User: How can a small helical binder grip a site made of strand edges and loops, where charged side chains, exposed backbone and nonpolar patches sit side by side? The target is methionine--tRNA ligase from Planctomycetota, possibly just one domain of it, and the binder is a 66-residue minibinder.

Target sequence: MSEAENATQPSNADTPESIFKPEITYDDFVKIDLRVAKVLACEPHPNADRLLKLQLDDGSGTPRQICAGIKGHYEPEQLVGRLIIIVANLAPRKIRGEESRGMLLAASDAVKGDAERRVILLTPMSEIEPGSVVS

Starting binder sequence: SNYYEPFTAKDVEHIMANYRKLKAEGKATAAMRQDFLDDLKEDMKVNPEAPKHYEILKAFFAEELQ

Modelled complex:
């Protein structure tokens, strides 16, 4: 009796099966400036239904604005006073008319567009000064 | 990633409405119009609806400048 059917097995000999992205070097990682920031203010983006606009204390002495696609996952009042983690050295963009200088980090459990996707912001386990380096 | 959110038709409507308010207040600038169009050009890289949104907004700005 024949046992195995191989016809439905996915196979791509040139692409390893992995849930992880390709390896990088430490030199690649150090190019990314990860920092703790504190949310000073948060409001809906005036031109984008899915974005919140955040004012952050990034430890520099000058508030930093970012735009983030987390509307509907968080209400602004949940975020004010909270610590988050940002990529501080992304080139600035104008996003639907508002400057965005970086991006926040979040974990998610589904692909973007899935109605049941959760988006969970990263935060330090304990209080630490805004502008603290993350490594 | 939460870095990219595709433009929607509602976003275009918000931009047009808010631009008219800024224009009435004397605050609308050529740089502002170009920034919106450049943002849509970037959106074209990932959003098949973006070319349509671009033409709508470009025509709107042309009409507002008359």
């Amino acid at each position: 009796m024949s046992e195995a059917e191989n016809a439905t097995q996915p196979s791509n000999a040139d692409t390893p099966e992995s849930i992880f992205k390709p390896e990088i070097t430490y030199d690649d990682f150090v190019k990314i400036d990860l920092r703790v920031a504190k949310v000073l203010a948060c409001e809906p983006h005036p031109n984008a239904d899915r974005l919140l606009k955040l004012q952050l204390d990034d430890g520099s002495g000058t508030p930093r604005q970012i735009c983030a696609g987390i509307k509907g996952h968080y209400e602004p009042e949940q975020l004010v006073g909270r610590l988050i983690i940002i990529v501080a050295n992304l080139a600035p963009r104008k996003i639907r008319g508002e400057e965005s200088r970086g991006m926040l980090l979040a974990a998610s459990d589904a692909v973007k567009g899935d109605a049941e996707r959760r988006v969970i912001l990263l935060t330090p386990m304990s209080e630490i000064e805004p502008g603290s380096v993350v490594s | 990633s939460n870095y990219y959110e595709p433009f929607t038709a509602k976003d275009v409507e918000h931009i047009m409405a808010n631009y008219r308010k800024l224009k009435a207040e004397g605050k609308a600038t050529a740089a502002m119009r170009q920034d919106f169009l450049d943002d849509l050009k970037e959106d074209m890289k990932v959003n098949p609806e973006a070319p349509k949104h671009y033409e709508i907004l470009k025509a709107f700005f042309a009409e507002e400048l008359q």

Model: The binder has to replace the water it displaces from polar groups while fitting the nonpolar surface between them. The target presents a loop running from P46 to L51, a stretch from R93 to G97 rich in positive charge, and a strand and loop around A68 and G69. Facing these are the binder's N-terminal loop and first two helices. All structures and binding outcomes here come from computation, not experiment.

User: With the starting design as the current lead, what does F36N do in the binder's second helix?

Model: It is expected to hurt badly. F36 lies against target R96 and G97, whereas the asparagine variant cannot be placed reliably on the target. A small polar amide is probably a poor substitute for that nonpolar surface.

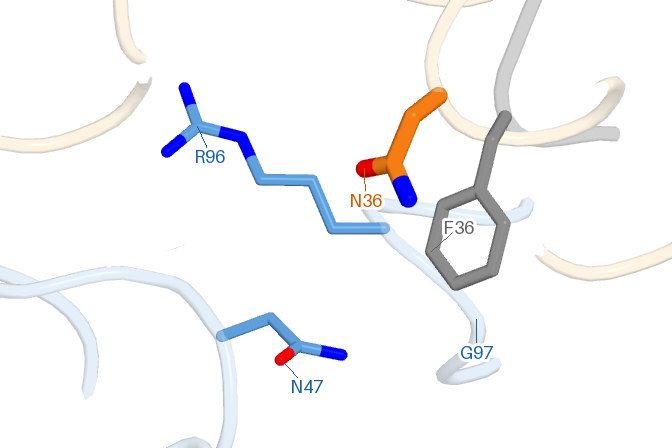
Binder mutation F36N near target N47, R96 and G97, with the old side chain gray, the new one orange and target residues blue. The close-ups each come from a single predicted structure, whose polar contacts are dashed; the text follows the consensus of the predictions, so the two can differ.

User: What about N2D, in the binder's N-terminal loop?

Model: The modelled interface is essentially unchanged. N2 only grazes the target around G69 and L104. Aspartate rests against G69 and forms salt bridges with target K112 and R117, but these may repay little more than the cost of shedding water. The lead keeps N2.

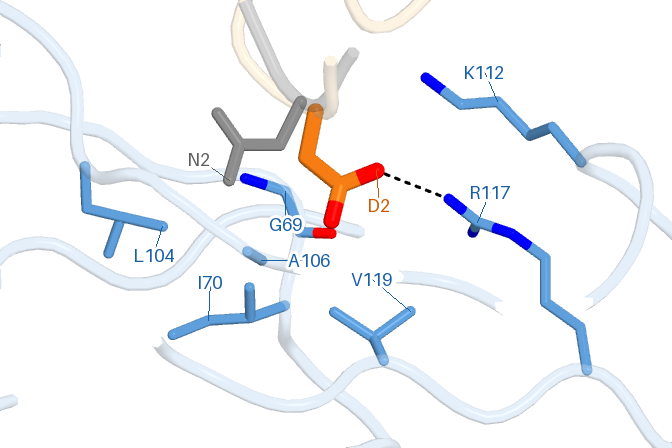
N2D with target G69, L104, K112 and R117.

User: Further along that loop, how does E5H fare?

Model: No real change is expected. E5 touches target L51 and G69, pairs with K112, and makes a backbone hydrogen bond to R96. Histidine keeps the backbone bond but leans on target R50 instead. Binder S1 and Y4 lose their bonds to K112 while Y4 gains one to R96, so the changes may cancel. E5 stays.

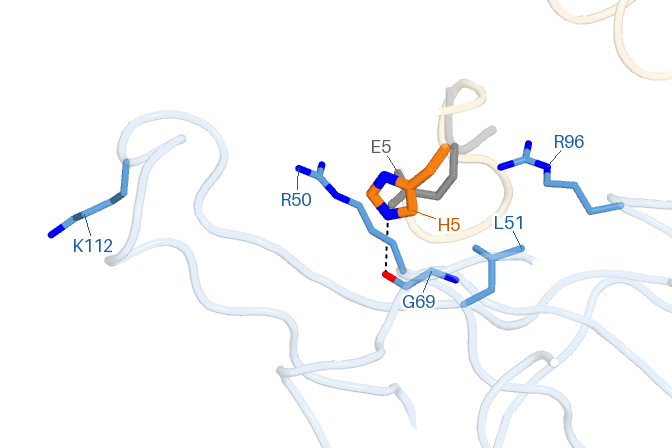
E5H with target R50, L51, G69, R96 and K112.

User: What happens with I15L, in the first helix?

Model: The modelled interface deteriorates sharply. I15 sits against target N47, and with leucine no dependable binding arrangement emerges. The two side chains are isomers, so isoleucine's branch near the backbone may matter for the fit or for the binder's own fold. The contacts cannot settle which.

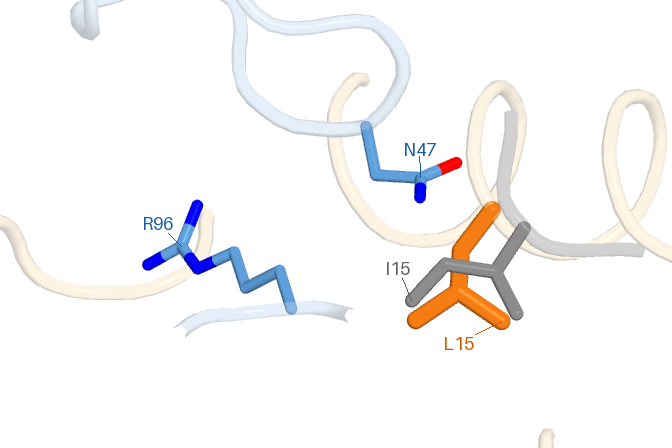
I15L with target N47 and R96.

User: And K10L, in the same helix?

Model: This is expected to be neutral. Both lysine and leucine lie against target D49. Lysine makes no salt bridge there, so its carbon chain probably supplies a contact that leucine can match. K10 is retained.

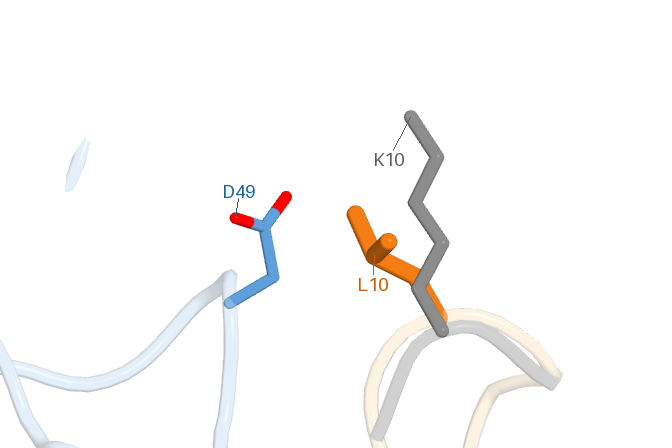
K10L with target D49.

User: What does D35L do in the second helix?

Model: Expect it to hurt a great deal. D35 forms a salt bridge with target K94, whereas leucine can only rest against that lysine. Binder D39 also loses its salt bridge to target R96. The acid may therefore both complement this positive stretch and help position the helix.

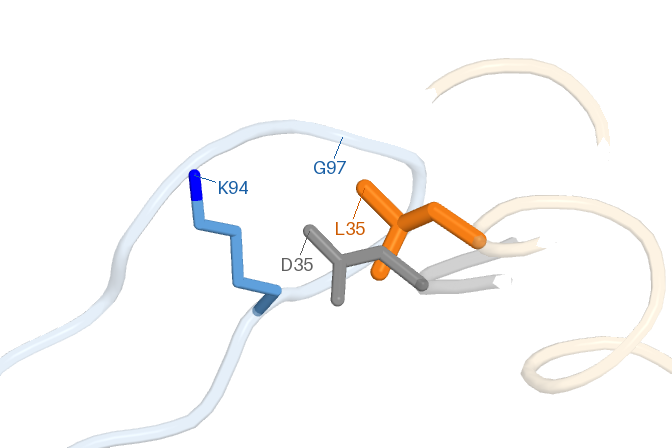
D35L with target K94 and G97.

User: One helical turn along, what about D39E?

Model: The modelled interface improves, and this variant becomes the current lead. D39 forms salt bridges with target R93 and R96 and a hydrogen bond to the R96 backbone. Glutamate gives up R93, keeps both links to R96, and adds contact with target I95. Its extra methylene seems to provide nonpolar packing while keeping the acid well placed.

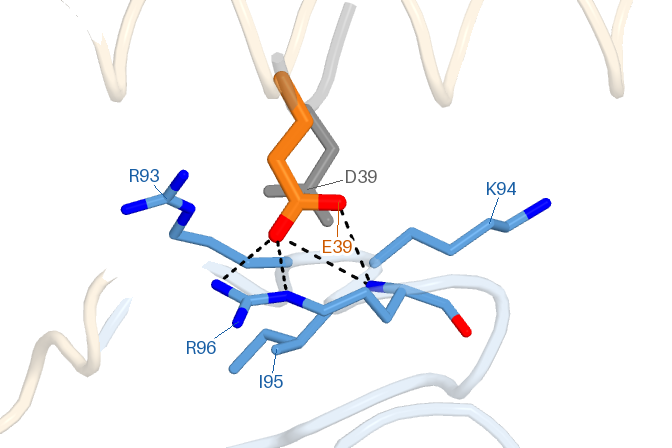
D39E with target R93, K94, I95 and R96.

User: With E39 in place, how does E5D compare?

Model: It is expected to make little difference. The shorter acid keeps target L51 and the backbone bond to R96, loses G69, and switches its salt bridge from K112 to R96. Binder P6 loses its backbone bond to R96. This looks like an even exchange, and the lead keeps E5.

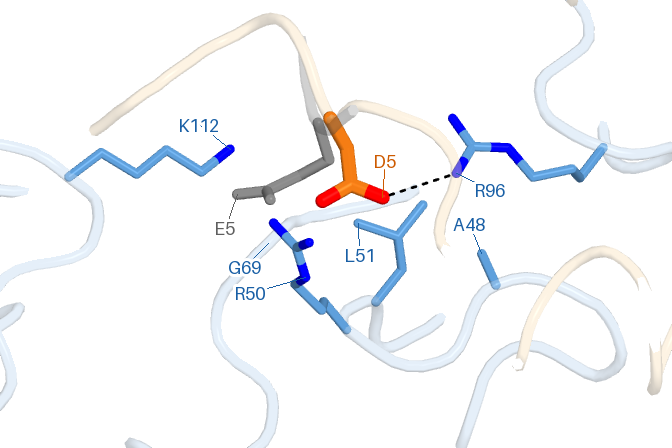
E5D with target L51, G69, R96 and K112.

User: What is the outcome of E39I?

Model: A large deterioration of the modelled interface. Isoleucine hardly reaches target R96 and loses glutamate's salt bridge, hydrogen bond and I95 contact. The binder shifts, gaining contacts along its first helix while Y3 leaves target L90 and M103. Nonpolar character alone apparently cannot replace an acid that engages R96.

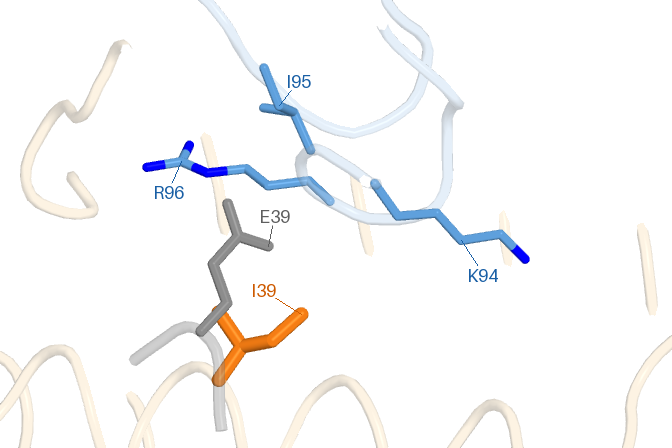
E39I with target K94, I95 and R96.

User: How about E5S?

Model: The modelled interface holds steady. Serine retains target L51 and the backbone bond to R96, but loses G69 and the K112 salt bridge. Binder Y4 also lets go of K112. That suggests these links to K112 contribute little. The lead is unchanged.

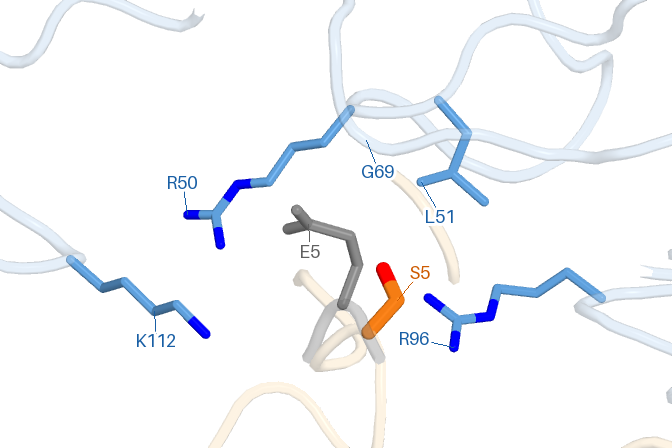
E5S with target L51, G69, R96 and K112.

User: In the first helix, what does D11E do?

Model: It is expected to hurt. D11 spans two target loops, touching A48 and R96, hydrogen bonding to the D49 backbone and forming a salt bridge with R96. Glutamate keeps both polar links, but its charge comes close to the acidic side chain of D49, and binder E5 loses contact with target G69. Repulsion plausibly outweighs its added contact with the N47 to D49 stretch.

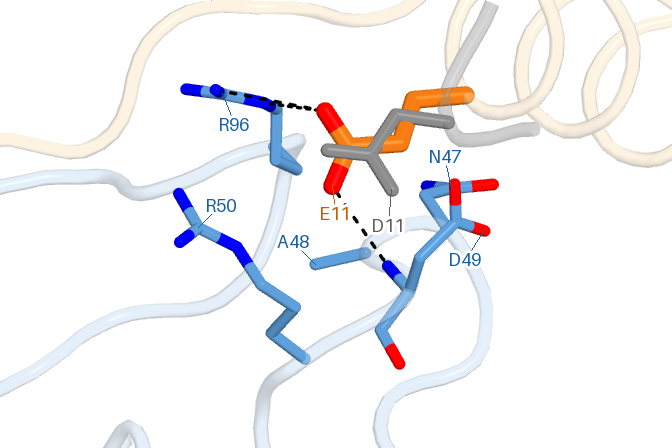
D11E with target N47, A48, D49 and R96.

User: And D11K?

Model: Here the modelled interface deteriorates severely, with no trustworthy placement of the binder. Lysine cannot accept the hydrogen bond from the target D49 backbone, and it would bring positive charge toward R96. Together with the glutamate result, this suggests that both charge and length matter. D11 stays.

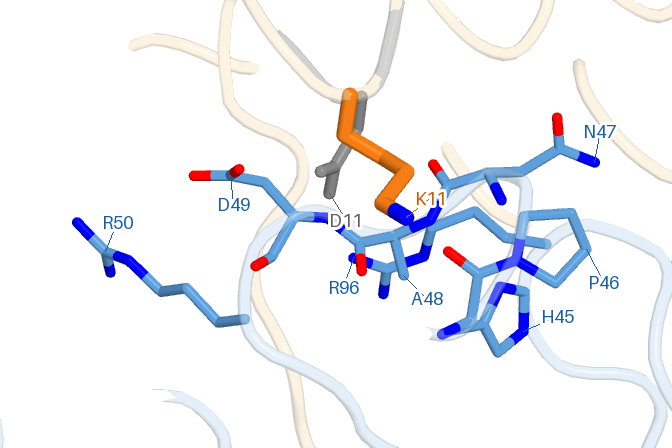
D11K laid onto the earlier design's pose, with target A48, D49 and R96.

User: Back in the N-terminal loop, what about N2Q?

Model: It should neither help nor hurt appreciably, going by the prediction. In the current lead, N2 just brushes target K112. Glutamine reaches G69 and hydrogen bonds to R117. As with aspartate, new polar contacts here seem to add little, so N2 remains.

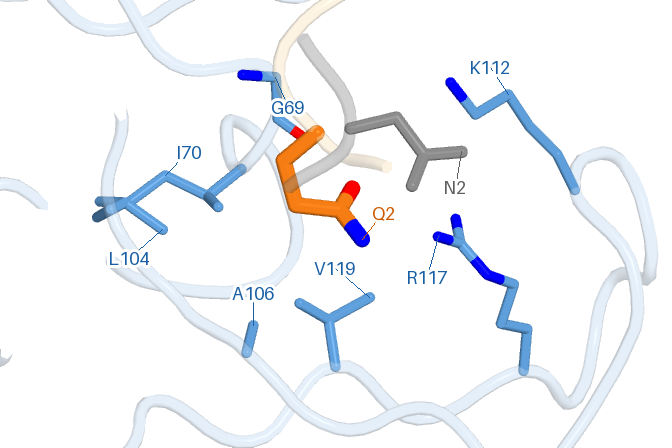
N2Q with target G69, K112 and R117.

User: How does the charge reversal E5K fare?

Model: The modelled interface comes out about the same. Lysine keeps target L51, G69 and the backbone bond to R96, and adds R50. It loses the K112 salt bridge and approaches the like charge of R117, while binder Y4 and P6 lose backbone bonds to the target. Charge appears not to be decisive at this position, and E5 is kept.

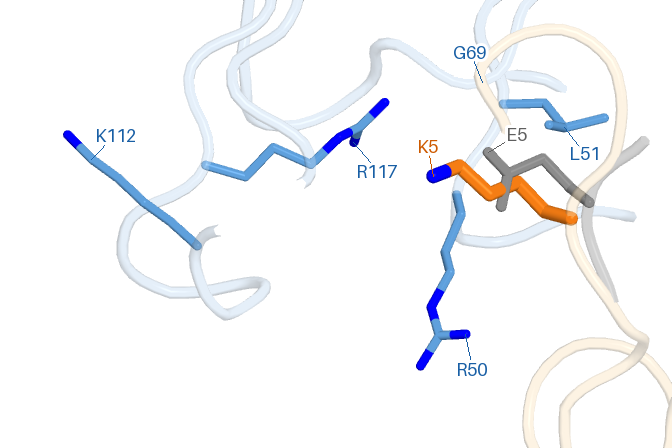
E5K with target R50, L51, G69, K112 and R117.

User: What does F36I do?

Model: Little change is expected. Isoleucine only skims target N47, R96 and G97, making less contact than the ring. Binder H14 gains contact with target D49, while binder D11 and N18 lose some of theirs. Since isoleucine is tolerated and asparagine is not, nonpolar character may matter more than aromaticity, perhaps partly by supporting the binder's fold. F36 stays.

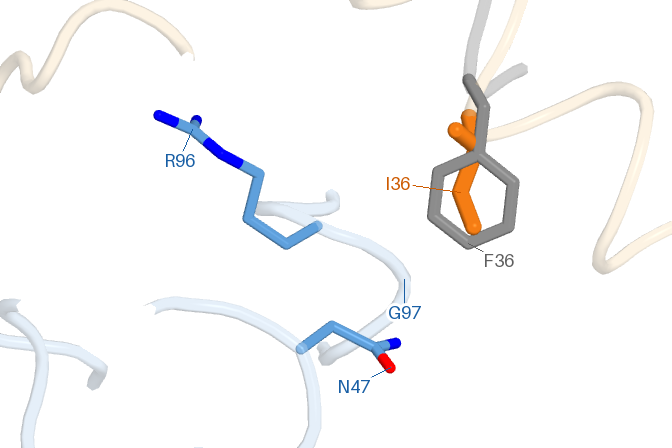
F36I with target N47, R96 and G97.

User: And N18M, in the first helix?

Model: The modelled interface deteriorates. N18 hydrogen bonds to the backbone of target P46 and to N47. Methionine makes neither bond and has only a glancing contact with N47, so the loss of the amide is the likely cause.

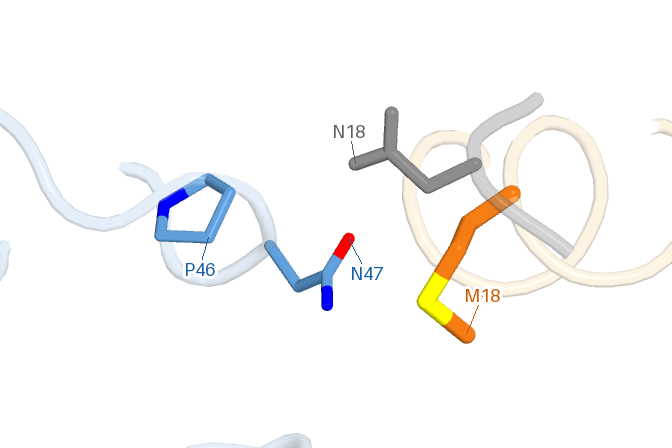
N18M with target P46 and N47.

User: What happens with E5F?

Model: It is expected to help, and becomes the current lead, carrying E39 with it. Phenylalanine keeps target L51, G69 and the backbone bond to R96, and also reaches A68 and I95. Binder H14 gains contact with target D49, while the K112 links from binder positions 4 and 5 disappear. The ring seems to fill a nonpolar hollow that histidine, serine and the charged side chains leave partly empty.

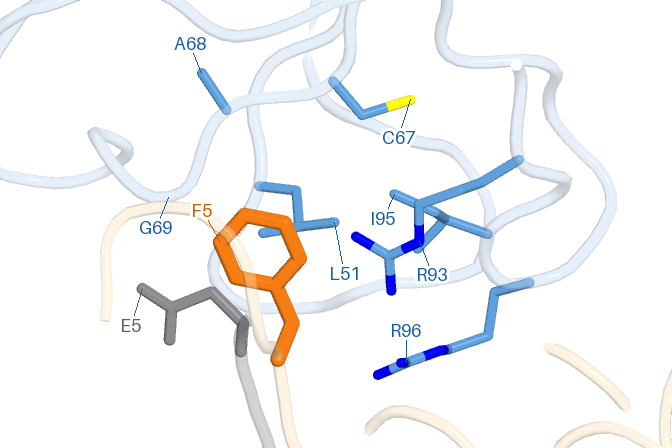
E5F with target L51, A68, G69, I95 and R96.

User: From there, how does F5L compare?

Model: Leucine is expected to hurt. It retains target L51, G69 and the backbone bond to R96, and touches R50, but falls short of A68 and I95. Binder N2 and Y4 gain contacts while T8 and D11 lose some. The size and shape of phenylalanine probably count beyond hydrophobicity alone, so F5 remains.

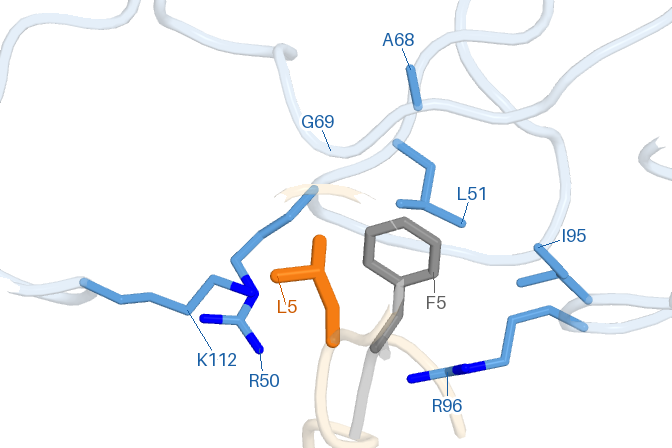
F5L with target R50, L51, A68, G69 and I95.

User: What about N18D?

Model: The modelled interface deteriorates markedly. Aspartate loses the hydrogen bonds to target P46 and N47, and binder H14 loses contact with target D49. Despite its similar shape, aspartate lacks the amide hydrogens needed to donate to the P46 carbonyl. An unpaired charge there may explain why it costs so much.

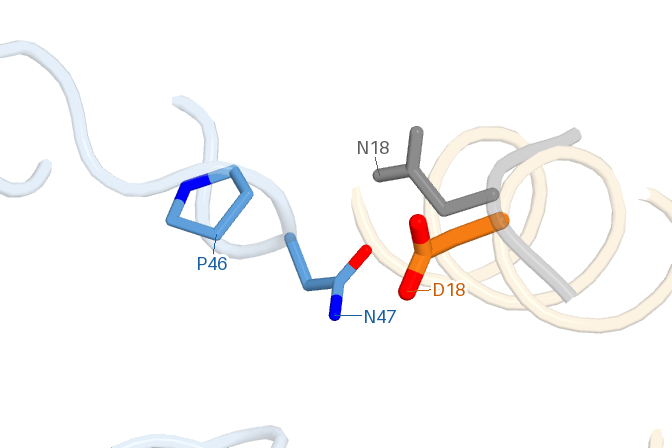
N18D with target P46 and N47.

User: Which design comes out best overall?

Model: The one carrying D39E and E5F. Its modelled interface is much improved over the start and is predicted with confidence.

Final binder sequence: SNYYFPFTAKDVEHIMANYRKLKAEGKATAAMRQDFLDELKEDMKVNPEAPKHYEILKAFFAEELQ

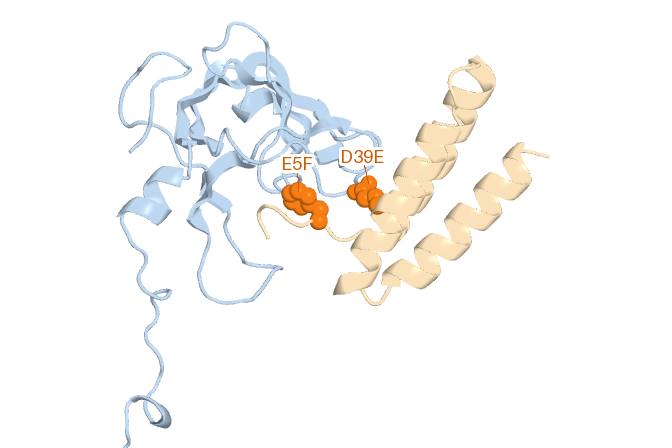
The final complex, with the target pale blue, the binder pale orange, and the side chains changed by E5F and D39E as orange spheres.

User: So what does this target want from a binder?

Model: The predictions favor a binder that surrounds target R96, using backbone hydrogen bonds from positions 5 and 6, packing from F7 and F36, and acids at 11 and 39. Position 11 does best with the short aspartate, and position 39 with glutamate, which also reaches target I95. Aspartate at 35 complements target K94.

They also favor phenylalanine at 5, among target L51, A68, G69 and I95, and a nonpolar side chain at 36. Along the target's P46 and N47, they prefer isoleucine at 15 and asparagine at 18. Binder Y3 covers target L90, R93 and M103, though its importance is untested. Positions 2 and 10 tolerate the substitutions tried, and extra charge pairing with target K112 or R117 brings no clear predicted gain.

The changes to avoid, on these predictions, are nonpolar replacements for the acids at 35 and 39, a longer or positive side chain at 11, a small polar one at 36, leucine at 5 or 15, and loss of the hydrogen-bonding amide at 18.